Interviewer: What surface of the target does the binder cover?

Designer: It covers a helix, neighbouring strands and nearby loops of a YgiT-type zinc finger domain protein from Methanocella conradii, where aromatic and charged side chains lie close together. All structures and binding effects here come from computer prediction, not laboratory measurement.

Interviewer: The target's sequence is: MAQYRCCFCNGKRKRGKADYMIKLGEEVIIIKNVPVLICENCGERFYSLGVSRKMEKIIKAYREGTIPLAASKTILATEIAFSTNMAAFSA

The starting binder, a nanobody, is: QVQLVESGGGLVQAGGSLRLACIASGRTDDIFIVAWFRQAPGKEREFVAAIADLLNITYYGESVKGRFTISRDNAKNTVYLQMNRLKPEDTAVYFCAASEEYSRRLSSPKLYDFWGQGTQVTVSS

Folding the sequences together gives this model.
């Protein structure tokens, strides 16, 4: 039973897992399946001390090039600027 | 339990500098984020800066970015706010706050469980 209330809206928080996306300069890193507490009312996500410290260690290892090969996967991504001229497309 | 004590506030002329310190005691190993907030009379508390444990990742409010620097000492029980190029609008009571949890809404005072008593900073024109 969750006995911890959301500090923003006082809703109940439930244990879950979620992907955590972070932008580092021009790169985007997705940390998969992070343990999280999620507020049922407002959807806010909370990360415990231990989880947050592990995420920081993962980010540090990525930036230093020391992530083990089996622990990472590179995916294709496409960037589209908001300023893209849409007048060239017909509906 | 964590106790936070601020120091370093005072009166300074516009363009000057001050360095605030937040000294943590008690169960300080349980703290992930330390933040500075400020409150001018009649206004809501405003997020100033935060520093996270382990990697010392820093976050800044837009109004202070480039002028203020948050840092942590080697023993990780004191967090500093170096305030440069101070303006009269920086006049406020500055509060140190701490949280054991992380949320993307780290600029909300509601995230923080532990608070200092505040230190007055006054910037004269």
């Amino acid at each position: 039973m969750a006995q911890y209330r959301c500090c923003f809206c006082n809703g109940k928080r439930k244990r879950g897992k979620a992907d955590y996306m972070i932008k580092l300069g021009e790169e985007v890193i997705i940390i998969k399946n992070v343990p999280v507490l999620i507020c049922e009312n407002c959807g806010e996500r909370f990360y415990s001390l231990g989880v947050s410290r592990k995420m920081e260690k993962i980010i540090k290892a990525y930036r230093e090039g020391t992530i083990p090969l089996a622990a990472s996967k590179t995916i294709l991504a496409t960037e589209i600027a908001f300023s893209t001229n849409m007048a060239a497309f017909s509906a | 339990q964590v106790q936070l004590v601020e120091s370093g506030g005072g009166l300074v002329q516009a363009g000057g500098s001050l360095r605030l310190a937040c000294i943590a005691s008690g169960r300080t190993d349980d703290i992930f984020i330390v933040a500075w907030f400020r409150q001018a009379p009649g206004k809501e508390r405003e997020f100033v800066a935060a520093i996270a444990d382990l990697l010392n990742i820093t976050y800044y409010g837009e109004s202070v970015k480039g002028r203020f620097t948050i840092s942590r000492d080697n023993a990780k029980n004191t967090v500093y706010l170096q305030m440069n190029r101070l303006k009269p609008e920086d006049t406020a009571v500055y509060f140190c706050a701490a949280s054991e949890e992380y949320s993307r809404r780290l600029s909300s005072p509601k995230l923080y469980d532990f608070w200092g008593q505040g230190t007055q900073v006054t910037v004269s024109s």

How are they numbered, and where do they meet?

Designer: Numbering runs sequentially along each chain, without an antibody scheme. The binder's CDR1 and CDR2 loops face the target's helix, around Arg53 and Glu56. Its CDR3 lies across the target's Phe8, Tyr20 and the stretch from Glu44 to Tyr47. Each step edits the binder and is compared with the current lead, initially the starting design.

Interviewer: Take aspartate in place of Leu54, a CDR2 residue resting on the target's Arg53, Glu56 and Lys57. Is this variant predicted to bind more tightly than the current lead?

Designer: No, about as tightly, so the lead stays. The aspartate makes a backbone hydrogen bond to target Glu56 but brings like charges together, and the effects may cancel.

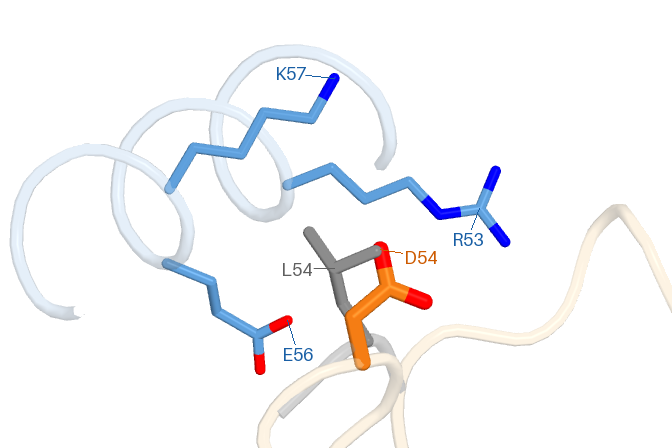
Aspartate in place of Leu54 near target Arg53, Glu56 and Lys57, with the old side chain gray, the new one orange and target residues blue. Here and below, any dashes link polar atoms that lie close in one sampled model; only those that persist from model to model count as bonds in the text.

Interviewer: What's the predicted outcome of proline in place of Asp53 with threonine in place of Arg104? In CDR2, Asp53 forms a salt bridge with target Arg53. In CDR3, Arg104 lies against target Tyr20 and hydrogen-bonds to the backbone of Met21.

Designer: A reduction. Proline finds no steady contact, and threonine only grazes target Glu44. Either loss could be responsible.

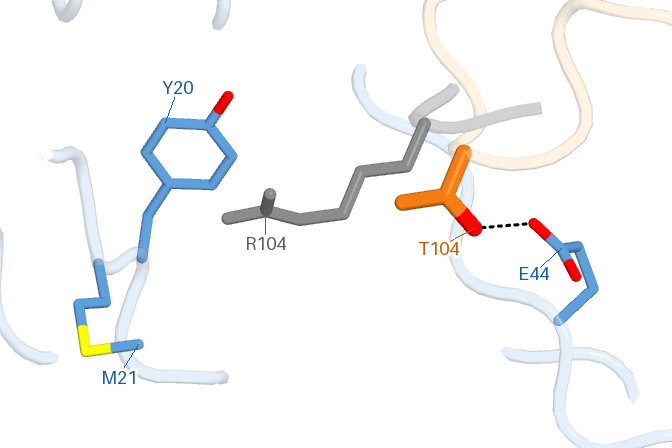
Threonine in place of Arg104, with target Tyr20, Met21 and Glu44.

Interviewer: If I introduce leucine in place of Asp53 and tyrosine in place of Leu111, does predicted binding go down? That changes the same salt-bridging residue and a CDR3 contact with target Phe8 and Phe46.

Designer: Yes, it drops sharply. The new leucine has no stable partner, while tyrosine keeps Phe8 but loses Phe46. This step cannot separate the two costs.

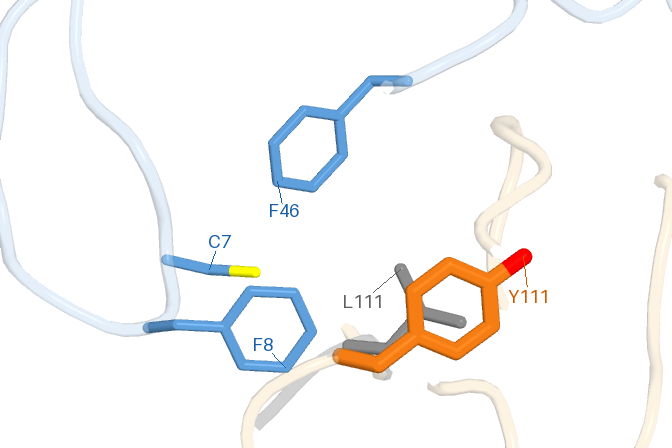
Tyrosine in place of Leu111, with target Cys7, Phe8 and Phe46.

Interviewer: Ser103 in CDR3 hydrogen-bonds to target Glu44 and sits against Phe46. Does lysine in place of Ser103 give tighter predicted binding?

Designer: No, much weaker, and no reliable pose emerges. Lysine might seem a good partner for glutamate, but it is probably too long for this spot.

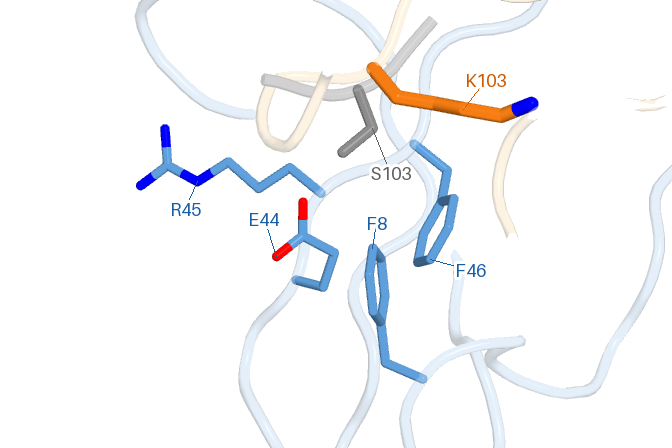
Lysine in place of Ser103, with target Phe8, Glu44, Arg45 and Phe46.

Interviewer: What's the computed outcome of tyrosine in place of Arg105, which reaches from CDR3 to lie against target Phe8 and Glu44?

Designer: A large reduction. Tyrosine touches the same residues, so the contacts don't explain it. Losing a positive charge near Glu44 is one possibility.

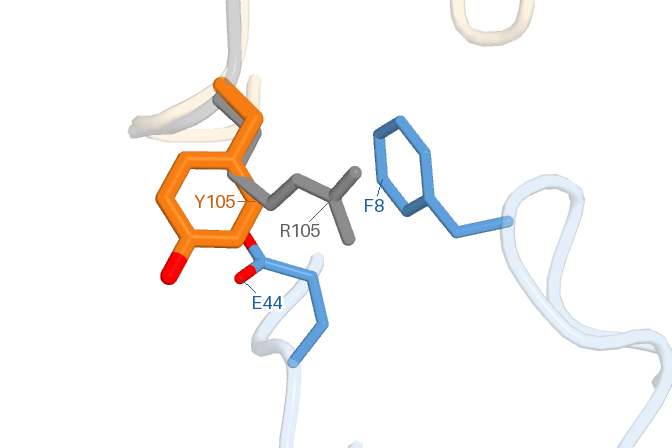
Tyrosine in place of Arg105, with target Phe8 and Glu44.

Interviewer: Phe32 in CDR1 covers Leu49, Ser52, Arg53 and Glu56 on the target's helix. With tryptophan in place of Phe32, does modelled binding fall?

Designer: No, it holds steady, and the starting design remains the lead. Tryptophan keeps Leu49 and Ser52 and adds packing and a backbone hydrogen bond at target Ser48, but leaves Arg53 and Glu56. It looks like an even trade.

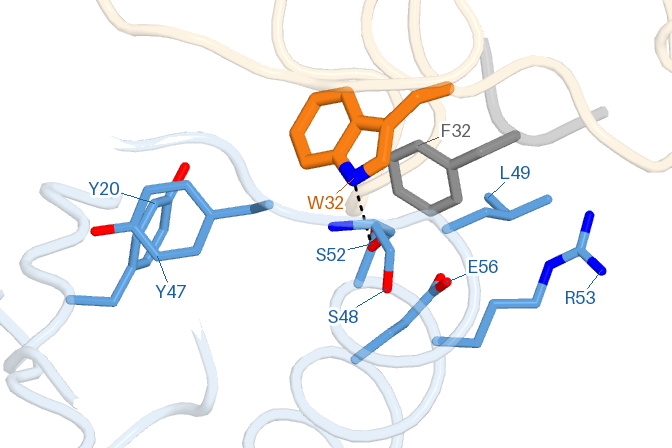
Tryptophan in place of Phe32, with target Tyr20, Tyr47, Ser48, Leu49, Ser52, Arg53 and Glu56.

Interviewer: Return to Leu54, against target Arg53, Glu56 and Lys57. Is the variant with phenylalanine in place of Leu54 expected to bind more tightly?

Designer: Yes, and it becomes the current lead. The ring settles among the target's Tyr20, Ser52, Met55, Glu56 and Ile59, a largely hydrophobic patch between strand and helix. Covering that patch probably outweighs what is lost elsewhere: binder Asp29's backbone hydrogen bond to target Arg53 and binder Tyr102's packing on target Tyr20.

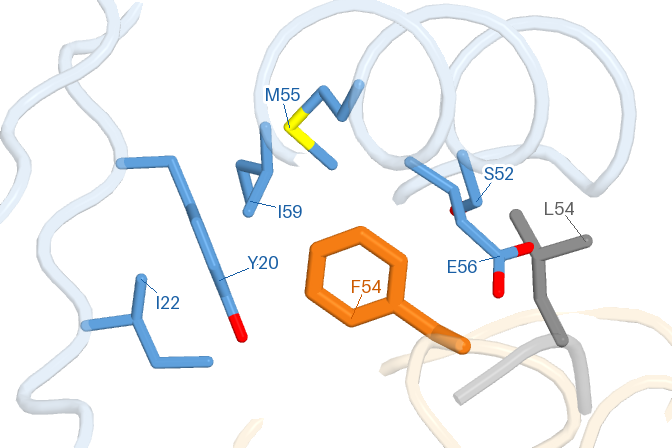
Phenylalanine in place of Leu54, with the old binder laid onto the new pose, near target Tyr20, Ile22, Ser52, Met55, Glu56 and Ile59.

Interviewer: Ser103 now nestles against target Phe8, Glu44 and Phe46, still hydrogen-bonded to Glu44. What's the predicted outcome of glycine in place of Ser103?

Designer: A large reduction. Glycine merely brushes target Arg45. Removing the side chain removes its hydrogen bond and packing, and may also loosen the loop.

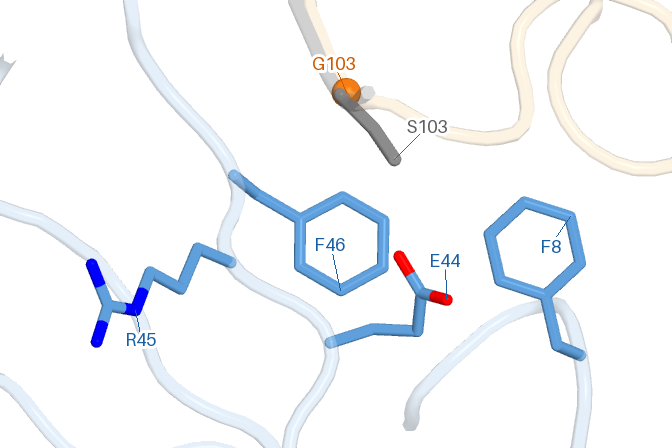
Glycine in place of Ser103, with target Phe8, Glu44, Arg45 and Phe46.

Interviewer: Leu55 in CDR2 touches target Glu56 and makes a backbone hydrogen bond to it, while Glu101 in CDR3 forms a salt bridge with target Arg13. If I introduce glutamate in place of Leu55 and tryptophan in place of Glu101, does predicted binding go down?

Designer: Yes, steeply. The glutamate lies against target Glu56, Ile59 and Lys60, and the tryptophan spreads over Arg13, Leu37, Phe46, Tyr47 and Ser48. That wider coverage may not repay the lost salt bridge or an acid placed beside Glu56, though neither edit can be singled out.

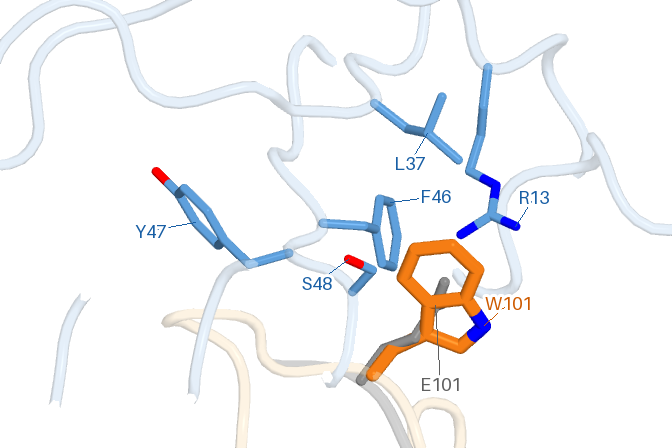
Tryptophan in place of Glu101, with target Arg13, Leu37, Phe46, Tyr47 and Ser48.

Interviewer: Does tyrosine in place of Ser103, the residue bonded to target Glu44 between Phe8 and Phe46, tighten predicted binding?

Designer: No, it weakens it greatly, and the binder has no dependable pose. Tyrosine also carries a hydroxyl, but on a ring that presumably cannot fit.

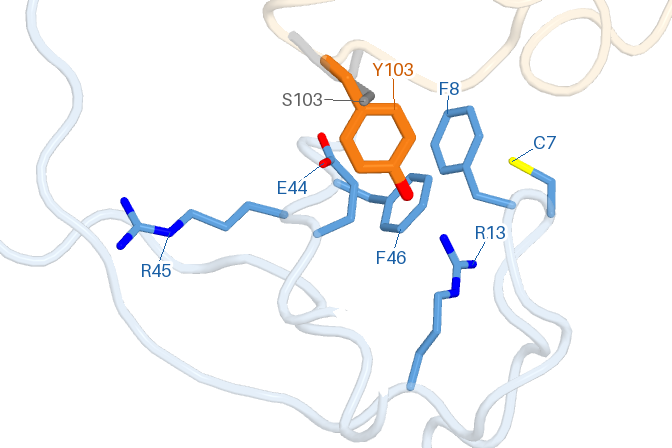
Tyrosine in place of Ser103, with the variant laid onto the earlier design's pose, near target Cys7, Phe8, Arg13, Glu44, Arg45 and Phe46.

Interviewer: Ile57 in CDR2 only skims target Ile22 in the current lead. What's the computed outcome of arginine in place of Ile57?

Designer: An improvement, so the edit is carried forward alongside Phe54. Arginine hydrogen-bonds to target Tyr20. Its reach seems to make a marginal position useful, even though binder Asp53 loses a backbone hydrogen bond to target Arg53.

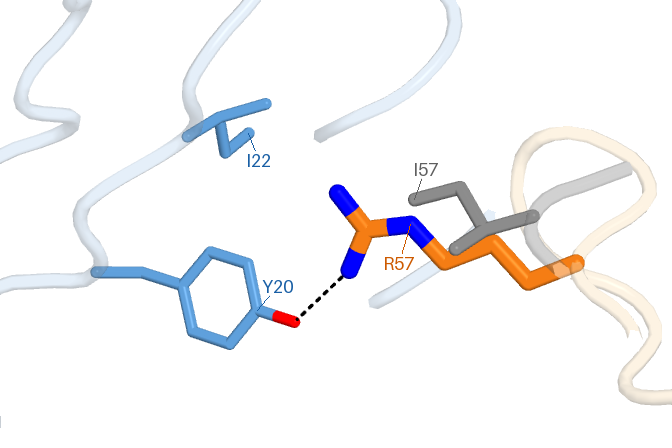
Arginine in place of Ile57, with target Tyr20 and Ile22.

Interviewer: Leu55 now touches target Ile59 and keeps its backbone bond to Glu56, and Ser103 still bonds to target Glu44. With methionine in place of Leu55 and valine in place of Ser103, does modelled binding fall?

Designer: Yes, a long way. Methionine reproduces the leucine's contacts. Valine keeps the serine's packing but cannot make its hydrogen bond, and binder Leu111 comes away from target Phe8 and Phe46. Valine is the likelier cause, though it isn't isolated here.

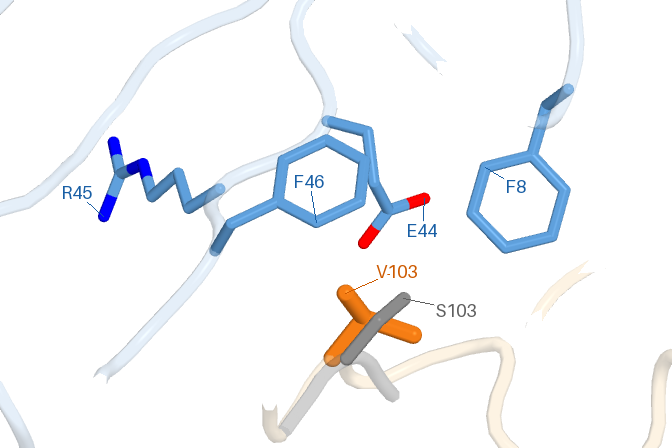
Valine in place of Ser103, with target Phe8, Glu44, Arg45 and Phe46.

Interviewer: Consider serine in place of Arg57 and glycine in place of Ser103, changing the hydrogen-bond partners of target Tyr20 and Glu44. Is that predicted to bind more tightly?

Designer: No, far less tightly. The new serine makes no lasting contact, and glycine hardly reaches target Arg45. Glycine alone was already very costly, so this says little about position 57.

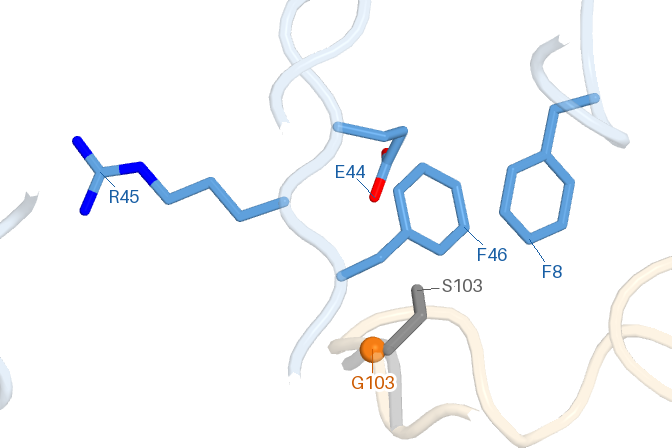
Glycine in place of Ser103, shown with target Phe8, Glu44, Arg45 and Phe46.

Interviewer: What's the predicted outcome of leucine in place of Arg105, beside target Phe8 and Glu44?

Designer: A reduction. Like tyrosine, leucine retains both neighbours, so contacts again give no explanation. Both replacements are neutral, which suggests that arginine's charge or long, flexible shape matters.

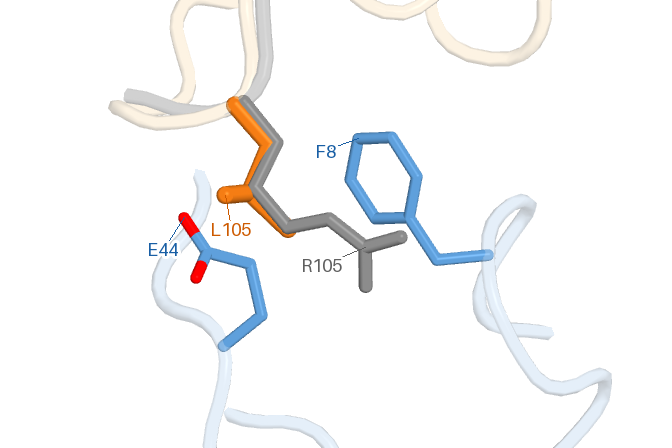
Leucine in place of Arg105, with target Phe8 and Glu44.

Interviewer: Phe54 lies among target Tyr20, Ser52, Met55, Glu56 and Ile59. If I introduce asparagine in place of Phe54, does expected binding go down?

Designer: Yes, it drops. Asparagine holds only Glu56, through packing and a backbone hydrogen bond, and binder Leu55 loses target Ile59. A small polar side chain apparently leaves the hydrophobic patch uncovered.

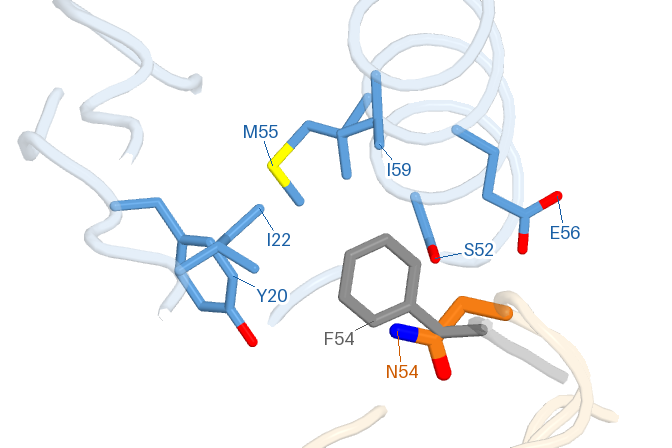
Asparagine in place of Phe54, with target Tyr20, Ile22, Ser52, Met55, Glu56 and Ile59.

Interviewer: The binder's Asp53 touches target Leu49 and pairs with Arg53, but also sits near the like-charged Glu56. Does isoleucine in place of Asp53 give tighter predicted binding?

Designer: No, much weaker. Isoleucine has no steady contact, and binder Phe54 shifts from target Tyr20 and Ser52 toward Leu49 and Arg53. With this edit isolated, the salt bridge appears to be worth more than any repulsion, and it may help position the neighbouring ring.

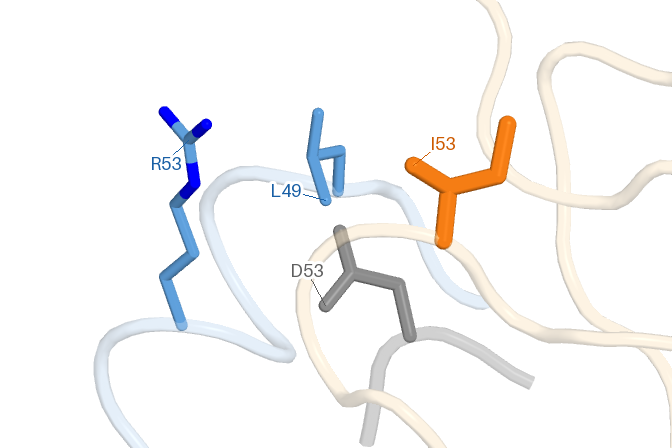
Isoleucine in place of Asp53, with target Leu49 and Arg53.

Interviewer: In the current lead, Phe32 rests on target Tyr47, Ser48, Leu49 and Ser52, while Arg104 only grazes target Glu44. What's the computed outcome of asparagine in place of Phe32 with serine in place of Arg104?

Designer: An improvement, and both edits join the lead. Asparagine stays against Leu49 and hydrogen-bonds to Ser52 and the Tyr47 backbone. Serine bonds to Glu44 through both side chain and backbone. Binder Phe54 and Arg57 also gain packing on target Ile22. Smaller polar residues may allow a closer fit, but the credit belongs to the pair.

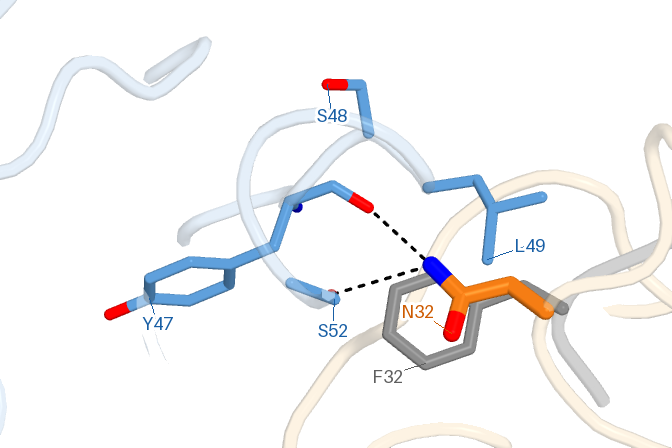
Asparagine in place of Phe32, with target Tyr47, Ser48, Leu49 and Ser52.

Interviewer: Phe54 now meets target Tyr20, Ile22, Ser52, Met55, Glu56 and Ile59. With tyrosine in place of Phe54, does predicted binding fall?

Designer: Yes, it drops. The ring keeps most of its neighbours but loses Ile59, and binder Leu55 loses its backbone bond to target Glu56. The added hydroxyl makes no hydrogen bond to the target and may nudge the ring out of position.

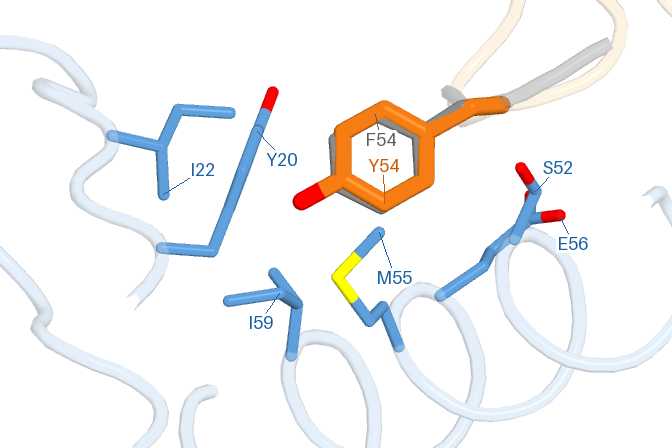
Tyrosine in place of Phe54, with target Tyr20, Ile22, Ser52, Met55, Glu56 and Ile59.

Interviewer: Leu111 sits against target Phe8 and Phe46. Is the variant with aspartate in place of Leu111 predicted to bind more tightly?

Designer: No, far less tightly. Aspartate touches target Cys7 and Phe8 but loses Phe46, as tyrosine did here, and binder Phe54 and Arg57 slip off target Ile22. A new salt bridge from binder Arg105 to target Glu44 doesn't compensate. A charge probably suits this aromatic surface poorly.

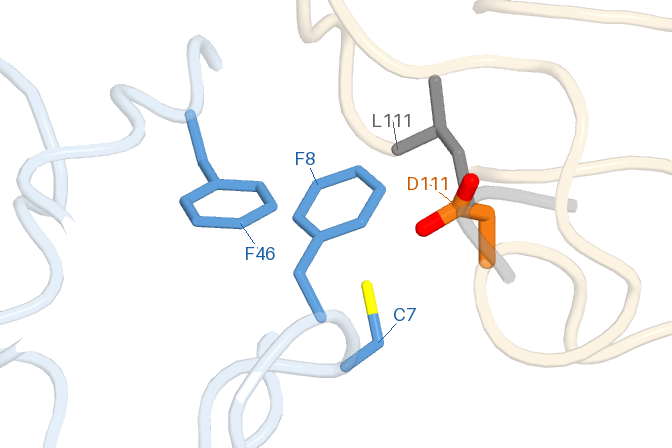
Aspartate in place of Leu111, with target Cys7, Phe8 and Phe46.

Interviewer: Which design comes out best overall?

Designer: The one carrying Asn32, Phe54, Arg57 and Ser104. It is predicted to bind far better than the starting design, with a confidently modelled interface.

Its sequence is: QVQLVESGGGLVQAGGSLRLACIASGRTDDINIVAWFRQAPGKEREFVAAIADFLNRTYYGESVKGRFTISRDNAKNTVYLQMNRLKPEDTAVYFCAASEEYSSRLSSPKLYDFWGQGTQVTVSS

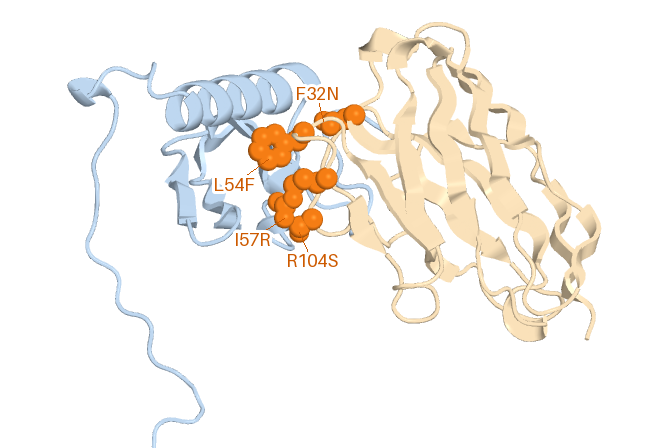
The whole final complex, with the target pale blue, the binder pale orange and side chains that differ from the start as orange spheres.

Interviewer: So what does this target want from a binder?

Designer: Along the target's helix, the predictions favor aspartate at binder position 53 to pair with target Arg53, and phenylalanine at 54 to cover the patch around Tyr20, Met55 and Ile59. They favor arginine at 57 to reach target Tyr20. Small hydrogen-bonding residues at 32 and 104 are favored as a pair.

Around the target's Phe8, Glu44 and Phe46, they favor serine at binder position 103, arginine at 105 and leucine at 111. Glu101 keeps its salt bridge with target Arg13, though its value is never isolated.

The predictions argue against losing the acid at 53, adding polarity to the ring at 54, neutral replacements at 105, or an acid at 111. At 103, they disfavor both adding bulk and removing the hydroxyl.